The starting design is an antibody Fv modelled against a largely helical face of a DUF2267 domain-containing protein from Streptomyces.

Target: MQLEEFLDDIRVRGGYDSPLSAAQAAEAALEILGAHLVGDDLIDLARLLPHQCTPVLACTAPASEPLTPSAFIAAVADRTDGDLLAGRRHATAVLSAITAAADEAVLTRLITQLPPGYDELFGHAEPVVATSA

Starting design: VH: DVQLQESGPSLVKPSQTLSLTCSVTGDSSKLPFWSWIRKFPGNRLEYMGYVFYEDETVYNPSLKSRISITRDTSKNQYYLDLNSVTTEDTATYYCANLALNYWGQGTLVTVSA VL: DIVLTQSPATLSVTPGNSVSLSCRASQSIYTNLHWYQQKSHESPRLLIKAAGRLASGIPSRFSGSGSGTDFTLSINSVETEDFGMYFCQQFFGGPPTFGGGTKLEIK

Co-folded model of the target and the binder:
């Protein structure tokens, strides 16, 4: 997919006034998300997104403890010098745009390695861990 | 932390293949994308390419017919081969991760008869 | 290819004064513009990510601004350790490219 399409989707989902604001939200959310992915999941996500996203996803060594959804939102807020409402706006705009770009198998695998509750941020209809029960 | 070190010959003759090794220490499994960059005399930097996996590389189009970037995951090593070199390939060669926030020390390669 | 044009090519400054370095892209790259410092006999060091975000461990006298095609690196109160080469770089489109560099030297 092309970067312009991805950023325009984020712009619409987040209600941003410009593609620049969408790009800033994307950089913040993708950098933090990339720190939660390892191996093939990071690589598969990078292949689905515009190639400009690859260095953002890959620039940080993964954290030893993945952030909860609320901590992810707070990290995005902090990264963008905004409040928690802004952080949630950025996180949901970017992650739901990933949902639109990804195929179902890649998205499901990505969500299942994250802490519970990320399915809401991605806008995914099915629970992340339903398959084990 | 990730640390990178380039190694290889410092002198190569025209028409030969320049071959360099990047040795990576630290947790390289978490940074799967590795790049080669070179700096010419006169301070011009050129991004040469990166490897994603052994079969997936992205090369600067100006080098595509001459360049090969490969890896050996068992050794945590990444390789640059540049074929048919000329004196214009004299440069300091760096390995780095894709995001270019981890760089090796660089190795000067002179191409001369 | 996306061409990054840096100006000036050389900038002479007395320590303690402030400077600004320019990087202009041949097309919009949003905020995908990074700044590097390279001192003699050293590897490049990342200063600024994404036009304006200061990299870890970089002194606050460095700052970046701009978006689209016009970008600026500013150094407030230049110190003797700041002399060297400065490069801008993009990973927005085509092969990644660097600017031609600005040499910061003592006046």
């Amino acid at each position: 997919m092309q970067l312009e399409e991805f950023l325009d989707d984020i712009r619409v989902r987040g209600g941003y006034d410009s593609p620049l604001s969408a790009a800033q939200a994307a950089e913040a959310a993708l950098e933090i998300l990339g720190a939660h992915l390892v191996g093939d999941d990071l690589i598969d996500l990078a292949r689905l997104l515009p190639h400009q996203c690859t260095p953002v996803l890959a620039c940080t060594a993964p954290a030893s403890e993945p952030l909860t959804p609320s901590a992810f939102i707070a990290a995005v807020a902090d990264r963008t010098d905004g409040d928690l409402l802004a952080g949630r706006r950025h996180a949901t705009a970017v992650l739901s745009a990933i949902t639109a770009a990804a195929d179902e198998a890649v998205l499901t695998r990505l969500i299942t390695q994250l802490p519970p509750g990320y399915d809401e941020l991605f806008g995914h209809a099915e629970p992340v861990v339903a398959t084990s029960a | 932390d990730v640390q990178l070190q380039e190694s290889g010959p410092s002198l190569v003759k025209p028409s030969q293949t320049l071959s360099l090794t990047c040795s990576v220490t630290g947790d390289s499994s978490k940074l799967p994308f590795w790049s080669w960059i070179r700096k010419f005399p006169g301070n011009r930097l050129e991004y040469m390419g990166y490897v994603f996996y052994e079969d997936e590389t992205v090369y600067n189009p100006s080098l595509k017919s001459r360049i090969s970037i490969t890896r050996d995951t068992s050794k945590n090593q990444y390789y640059l081969d540049l074929n048919s070199v000329t004196t214009e390939d004299t440069a300091t060669y760096y390995c780095a991760n894709l995001a270019l926030n981890y760089w090796g020390q660089g190795t000067l390669v002179t191409v001369s008869a | 290819d996306i061409v990054l044009t840096q100006s000036p090519a050389t900038l002479s400054v007395t320590p303690g004064n402030s400077v600004s370095l320019s990087c202009r892209a041949s097309q919009s790259i949003y905020t995908n513009l990074h700044w590097y410092q390279q001192k003699s006999h050293e590897s490049p060091r990342l200063l600024i990510k994404a036009a304006g975000r200061l990299a870890s461990g970089i002194p606050s006298r460095f700052s970046g601004s701009g978006s689209g095609t016009d970008f600026t690196l500013s150094i407030n109160s230049v110190e003797t350790e700041d002399f060297g080469m400065y490069f801008c770089q993009q990973f927005f489109g085509g092969p990644p490219t660097f600017g031609g560099g600005t040499k910061l030297e003592i006046k």

Every complex here is a computed model, and every outcome is a prediction drawn from those models, not a measurement. Residues are numbered sequentially along each chain, without an antibody numbering scheme.

Heavy Pro32, Phe52 and Tyr53 gather around target Ile43, and heavy Glu56 forms a salt bridge with target Arg47. Heavy Phe33, Leu98 and Ala99 cover the target stretch from Thr54 to Cys59. Light Phe92 rests against target Leu3 and Gln52, while light Lys49 and Arg53 pair with target Glu31. This design is our first reference, and any variant that outranks the reference replaces it.

What happens if two interface rings each gain a hydroxyl, with heavy Phe52→Tyr + light Phe91→Tyr? The variant ranks far lower. The phenylalanines, in CDR-H2 and CDR-L3, met target Ile43 and Arg47, and target Pro55, respectively. The new complex cannot be modelled reliably, and neither edit can be blamed alone.

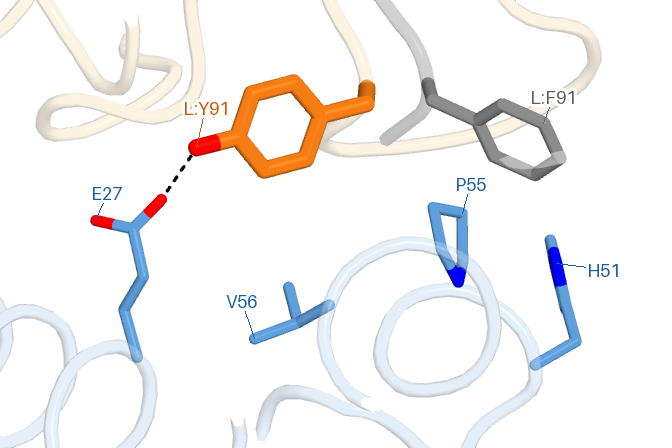
Light Phe91→Tyr near target Glu27 and Pro55, with the old side chain gray, the new one orange and target residues blue. These views use one predicted model apiece and draw its polar contacts as dashes; a bond that most other predictions lack is treated as absent in the text.

How about light Phe92→His in CDR-L3? Predicted binding is much weaker. Phenylalanine lay against target Leu3 and Gln52, with a backbone hydrogen bond to the latter. The variant's placement is uncertain, but a smaller, polar ring plausibly suits that leucine less well.

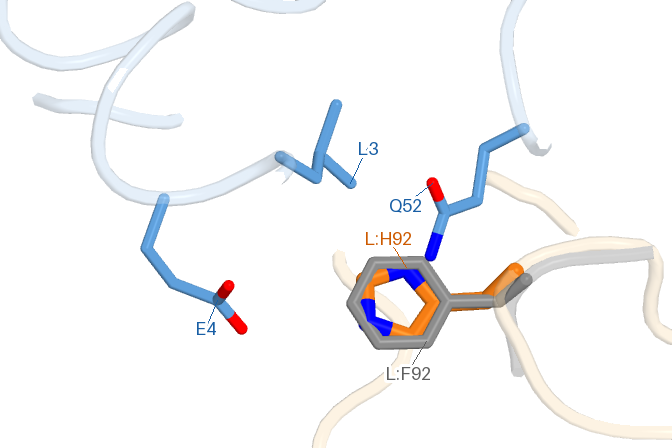
Light Phe92→His, overlaid on the reference pose, with target Leu3, Glu4 and Gln52.

What would you expect from heavy Leu31→Thr + heavy Phe33→Thr in CDR-H1? The pair ranks lower. Heavy position 31 is marginal before and after, but heavy Phe33 covered target Thr54 and Ala58, whereas threonine only grazes the alanine. Nearby contacts shift, and heavy Ala99 leaves target Pro55. Losing the ring is a likely cause, though it is not isolated.

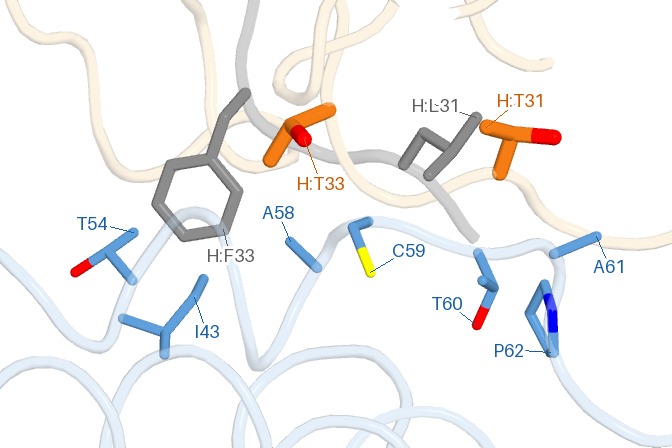
Heavy Leu31→Thr + heavy Phe33→Thr with target Thr54, Ala58 and Pro62.

And heavy Leu31→Ile + heavy Tyr53→Phe? This is predicted to be deleterious. In CDR-H2, the new phenylalanine keeps target Ile43 and adds target Ala46 and Arg47. However, heavy Ile31 finds no lasting partner, and heavy Ala99 loses target Pro55. These mixed changes do not clearly explain the drop.

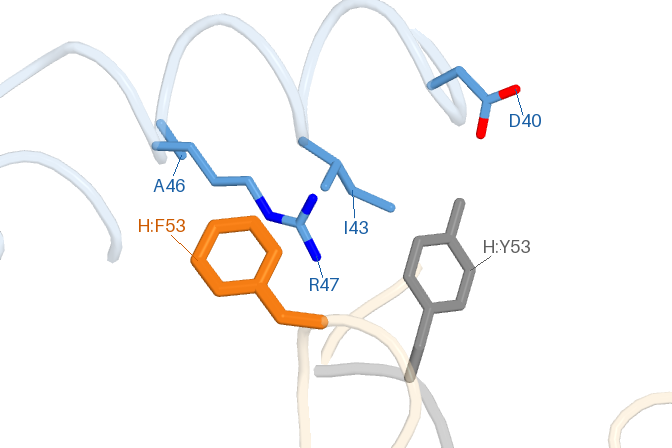
Heavy Tyr53→Phe beside target Ile43, Ala46 and Arg47.

What does heavy Phe52→Tyr do alone? It is predicted to be neutral, so the reference stays. The ring remains on target Ile43 but no longer leans on target Arg47, suggesting that the hydroxyl is tolerated without adding much.

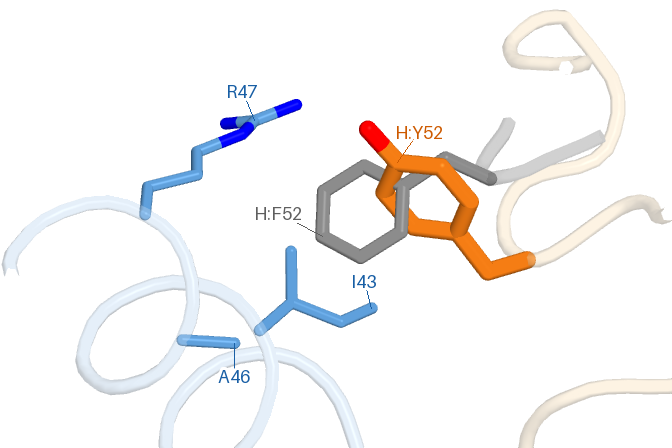
Heavy Phe52→Tyr beside target Ile43, Ala46 and Arg47.

Where does heavy Glu56→Asp + light Gly93→Thr land? It ranks far lower, with no dependable pose. Aspartate keeps the charge in CDR-H2 but may be too short to reach target Arg47. Threonine may crowd CDR-L3 where glycine skimmed target His51 and Gln52. Either edit could be responsible.

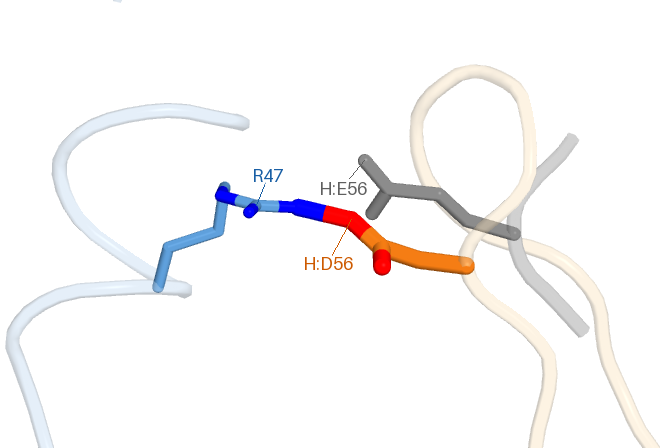
Heavy Glu56→Asp with target Arg47.

How does heavy Phe52→Tyr + light Thr31→Leu compare? It ranks higher, and both edits enter the reference. In CDR-L1, threonine only brushed target Leu20, whereas the longer, nonpolar leucine settles against target Leu20 and Gln24, one helical turn apart. Heavy Tyr52 now only grazes target Arg47, which heavy Tyr53 picks up. Since the heavy edit alone was neutral, the leucine probably supplies the gain.

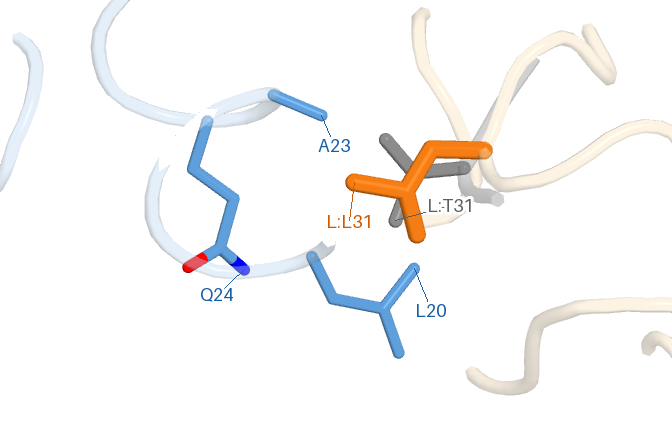
Light Thr31→Leu with target Leu20, Ala23 and Gln24.

What follows from a larger ring, light Phe92→Trp? The edit is predicted to be strongly deleterious. Tryptophan keeps target Leu3 and the backbone hydrogen bond to target Gln52, but loses the packing against that glutamine and the reference's backbone bond to target His51. Taken with histidine, this suggests a site closely fitted to phenylalanine.

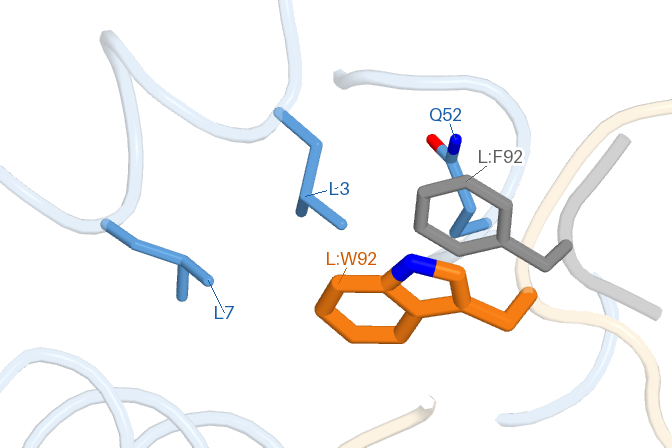
Light Phe92→Trp with target Leu3, Leu7 and Gln52.

What about heavy Leu31→Ser + heavy Tyr102→Phe, in CDR-H1 and CDR-H3? Predicted binding is much weaker, and the pose is unreliable. The leucine only brushed target Ala58 and Thr60, and the tyrosine target Cys59 and Ala61. Such faint contacts cannot explain the loss; perhaps one of these residues supports loop shape.

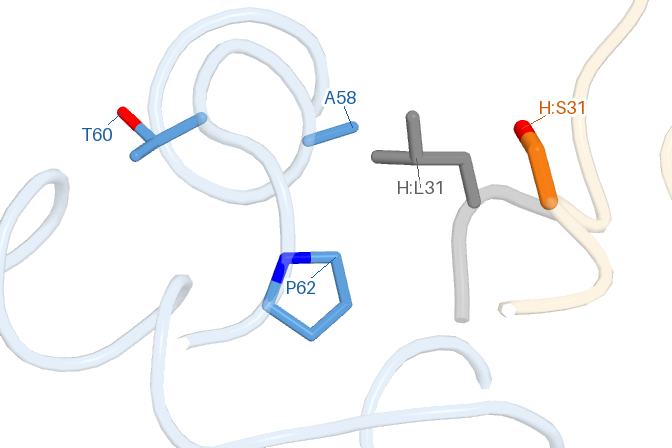
Heavy Leu31→Ser near target Ala58, Thr60 and Pro62.

What does reversing a CDR-L2 charge with light Arg53→Glu do? The variant ranks far lower. In the reference, the arginine pairs with target Glu27 while lying against the like-charged target Arg79. No trustworthy pose emerges for glutamate, but repulsion from target Glu27 and Glu31 could outweigh any attraction to target Arg79.

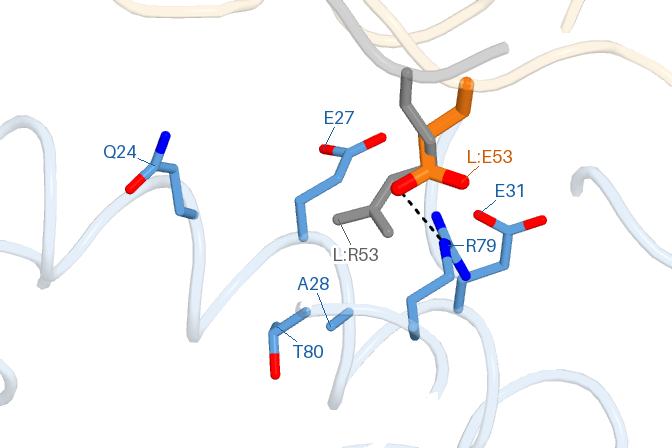
Light Arg53→Glu among target Glu27, Glu31 and Arg79.

How does light Tyr30→Lys fare in CDR-L1? It is predicted to be highly deleterious. Tyrosine rested on target Leu7, and the variant cannot be placed with confidence. A flexible, charged chain is probably a poor substitute for a ring on this nonpolar patch.

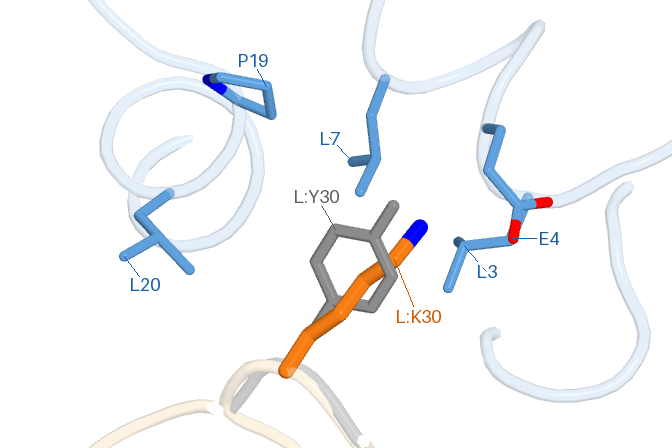
Light Tyr30→Lys, overlaid on the reference pose, with target Leu7, Pro19 and Leu20.

What if heavy Glu56→Leu removes a charge? Predicted binding becomes far weaker. The salt bridge to target Arg47 gives way to a glancing touch, heavy Tyr53 loses that arginine too, and heavy Phe33 leaves target Ile43. The charge pair appears to steady the packing around it.

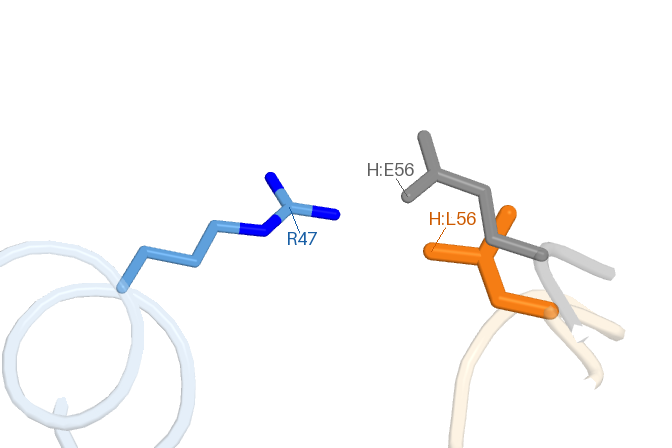
Heavy Glu56→Leu with target Arg47.

Where would you place light Phe91→Tyr + light Gly94→Glu, both in CDR-L3? The pair is predicted to be beneficial and joins the reference. Tyrosine keeps target Pro55 and adds a hydrogen bond to target Glu27, which phenylalanine's ring cannot offer. Glutamate lies against target His51, where glycine had no stable contact. Either may help. Both tyrosines of the first variant are now present, and the contacts do not explain why they fared so differently there.

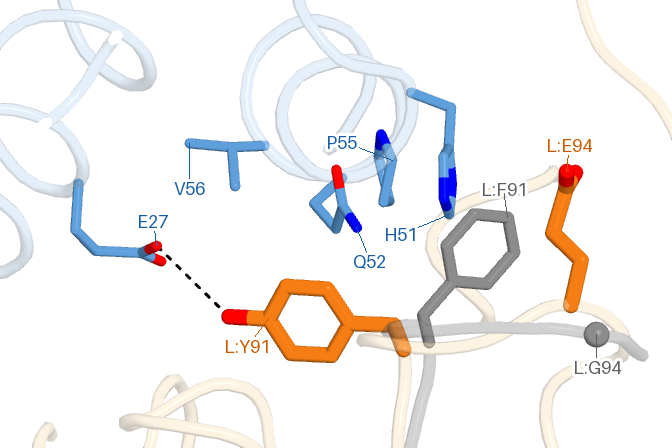
Light Phe91→Tyr + light Gly94→Glu with target Glu27, His51 and Pro55.

What comes of heavy Pro32→Ile + light Tyr91→Arg? It ranks lower. In CDR-H1, isoleucine retains target Leu42 and Ile43 and adds target Gly39. Arginine stays on target Pro55 but loses the hydrogen bond to target Glu27, without forming a salt bridge. The cost may lie in that bond or in losing proline's rigidity.

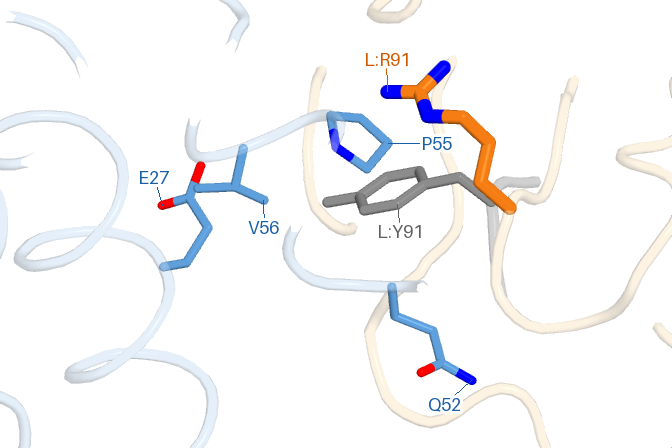
Light Tyr91→Arg near target Glu27, Gln52 and Pro55.

And light Asn32→Tyr in CDR-L1? Predicted binding is much stronger, making this the new reference. Asparagine hardly reached target Leu3 and Gln52, whereas tyrosine packs against both, and neighbouring light Leu31 gains target Glu27. The broad ring seems to fill space that the short amide left open.

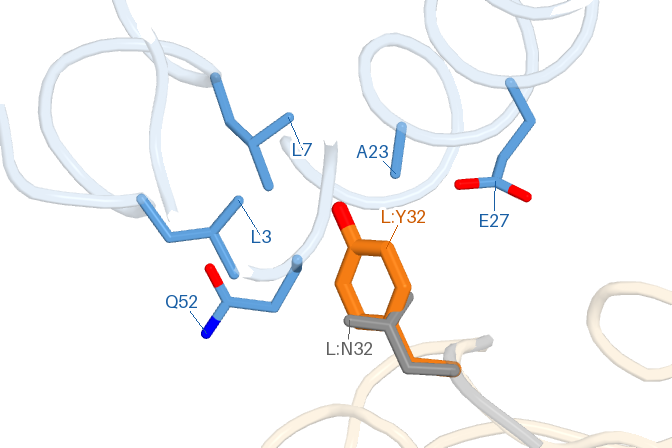
Light Asn32→Tyr with target Leu3, Glu27 and Gln52.

How does the same position respond to light Tyr32→Asp? The variant ranks far lower. Aspartate keeps target Gln52 but loses target Leu3, and light Leu31 slips off target Glu27. This supports the value of the ring's bulk, though an acid near that glutamate may also hurt.

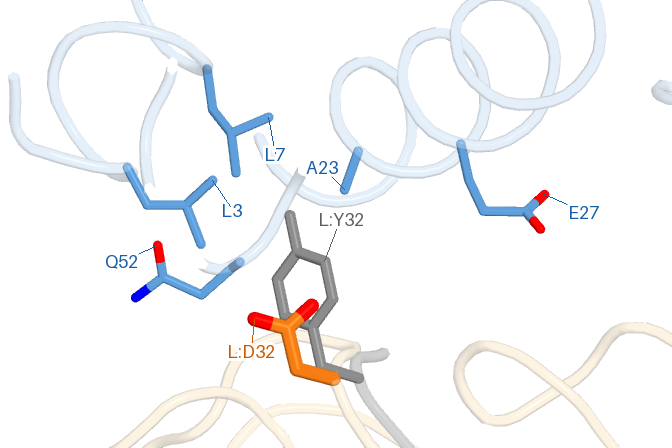
Light Tyr32→Asp with target Leu3, Glu27 and Gln52.

What would you predict for heavy Phe33→Trp + light Arg53→Tyr? It ranks about the same and is not kept. Tryptophan adds target Leu42 and Ala46 to the phenylalanine's contacts. Tyrosine gives up the arginine's salt bridge, now with target Glu31, but rests on target Arg79 without charge repulsion. The effects may cancel, or each may be small.

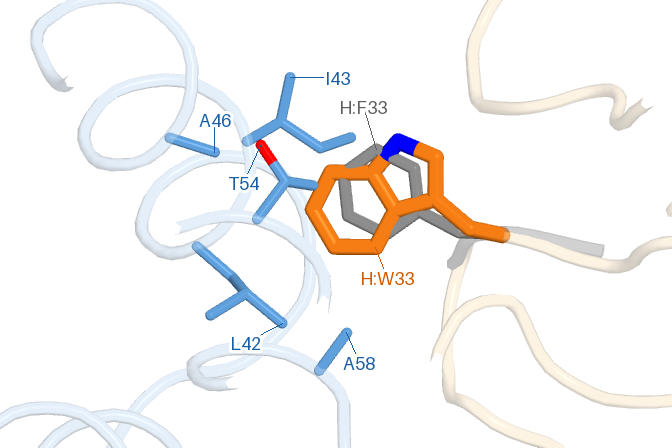
Heavy Phe33→Trp with target Leu42, Ile43, Ala46, Thr54 and Ala58.

The best design therefore carries heavy Phe52→Tyr + light Thr31→Leu + light Asn32→Tyr + light Phe91→Tyr + light Gly94→Glu. It ranks far higher than the start, and its interface is modelled with confidence.

Final design: VH: DVQLQESGPSLVKPSQTLSLTCSVTGDSSKLPFWSWIRKFPGNRLEYMGYVYYEDETVYNPSLKSRISITRDTSKNQYYLDLNSVTTEDTATYYCANLALNYWGQGTLVTVSA VL: DIVLTQSPATLSVTPGNSVSLSCRASQSIYLYLHWYQQKSHESPRLLIKAAGRLASGIPSRFSGSGSGTDFTLSINSVETEDFGMYFCQQYFGEPPTFGGGTKLEIK

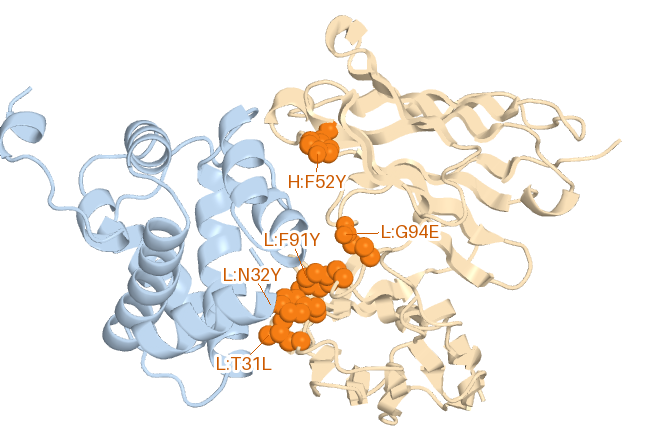
The final complex, with the target pale blue, the binder pale orange and side chains that differ from the start as orange spheres.

So what does this target want from a binder? On the light chain, the predictions favor nonpolar and aromatic side chains that reach the helices: Tyr32 against target Leu3 and Gln52, Leu31 along target Leu20 and Gln24, Tyr30 on target Leu7, and Phe92 on target Leu3. They also favor light Tyr91, hydrogen-bonded to target Glu27, together with light Glu94 against target His51, though that evidence is for the pair.

On the heavy chain, they favor keeping Glu56 paired with target Arg47, and a large ring at position 33 over target Ile43, Thr54 and Ala58. Heavy position 52 can take phenylalanine or tyrosine. Heavy Leu98, Ala99 and Asn101 hold the target stretch from Thr54 to Cys59, but remain untested.

The predictions disfavor charged replacements for the rings at light 30 and 32, histidine or tryptophan at light 92, an acid at light 53, and loss of the charge at heavy 56. Heavy Leu31 also deserves caution despite its modest contacts: every variant that replaces it ranks lower, although always alongside a second edit.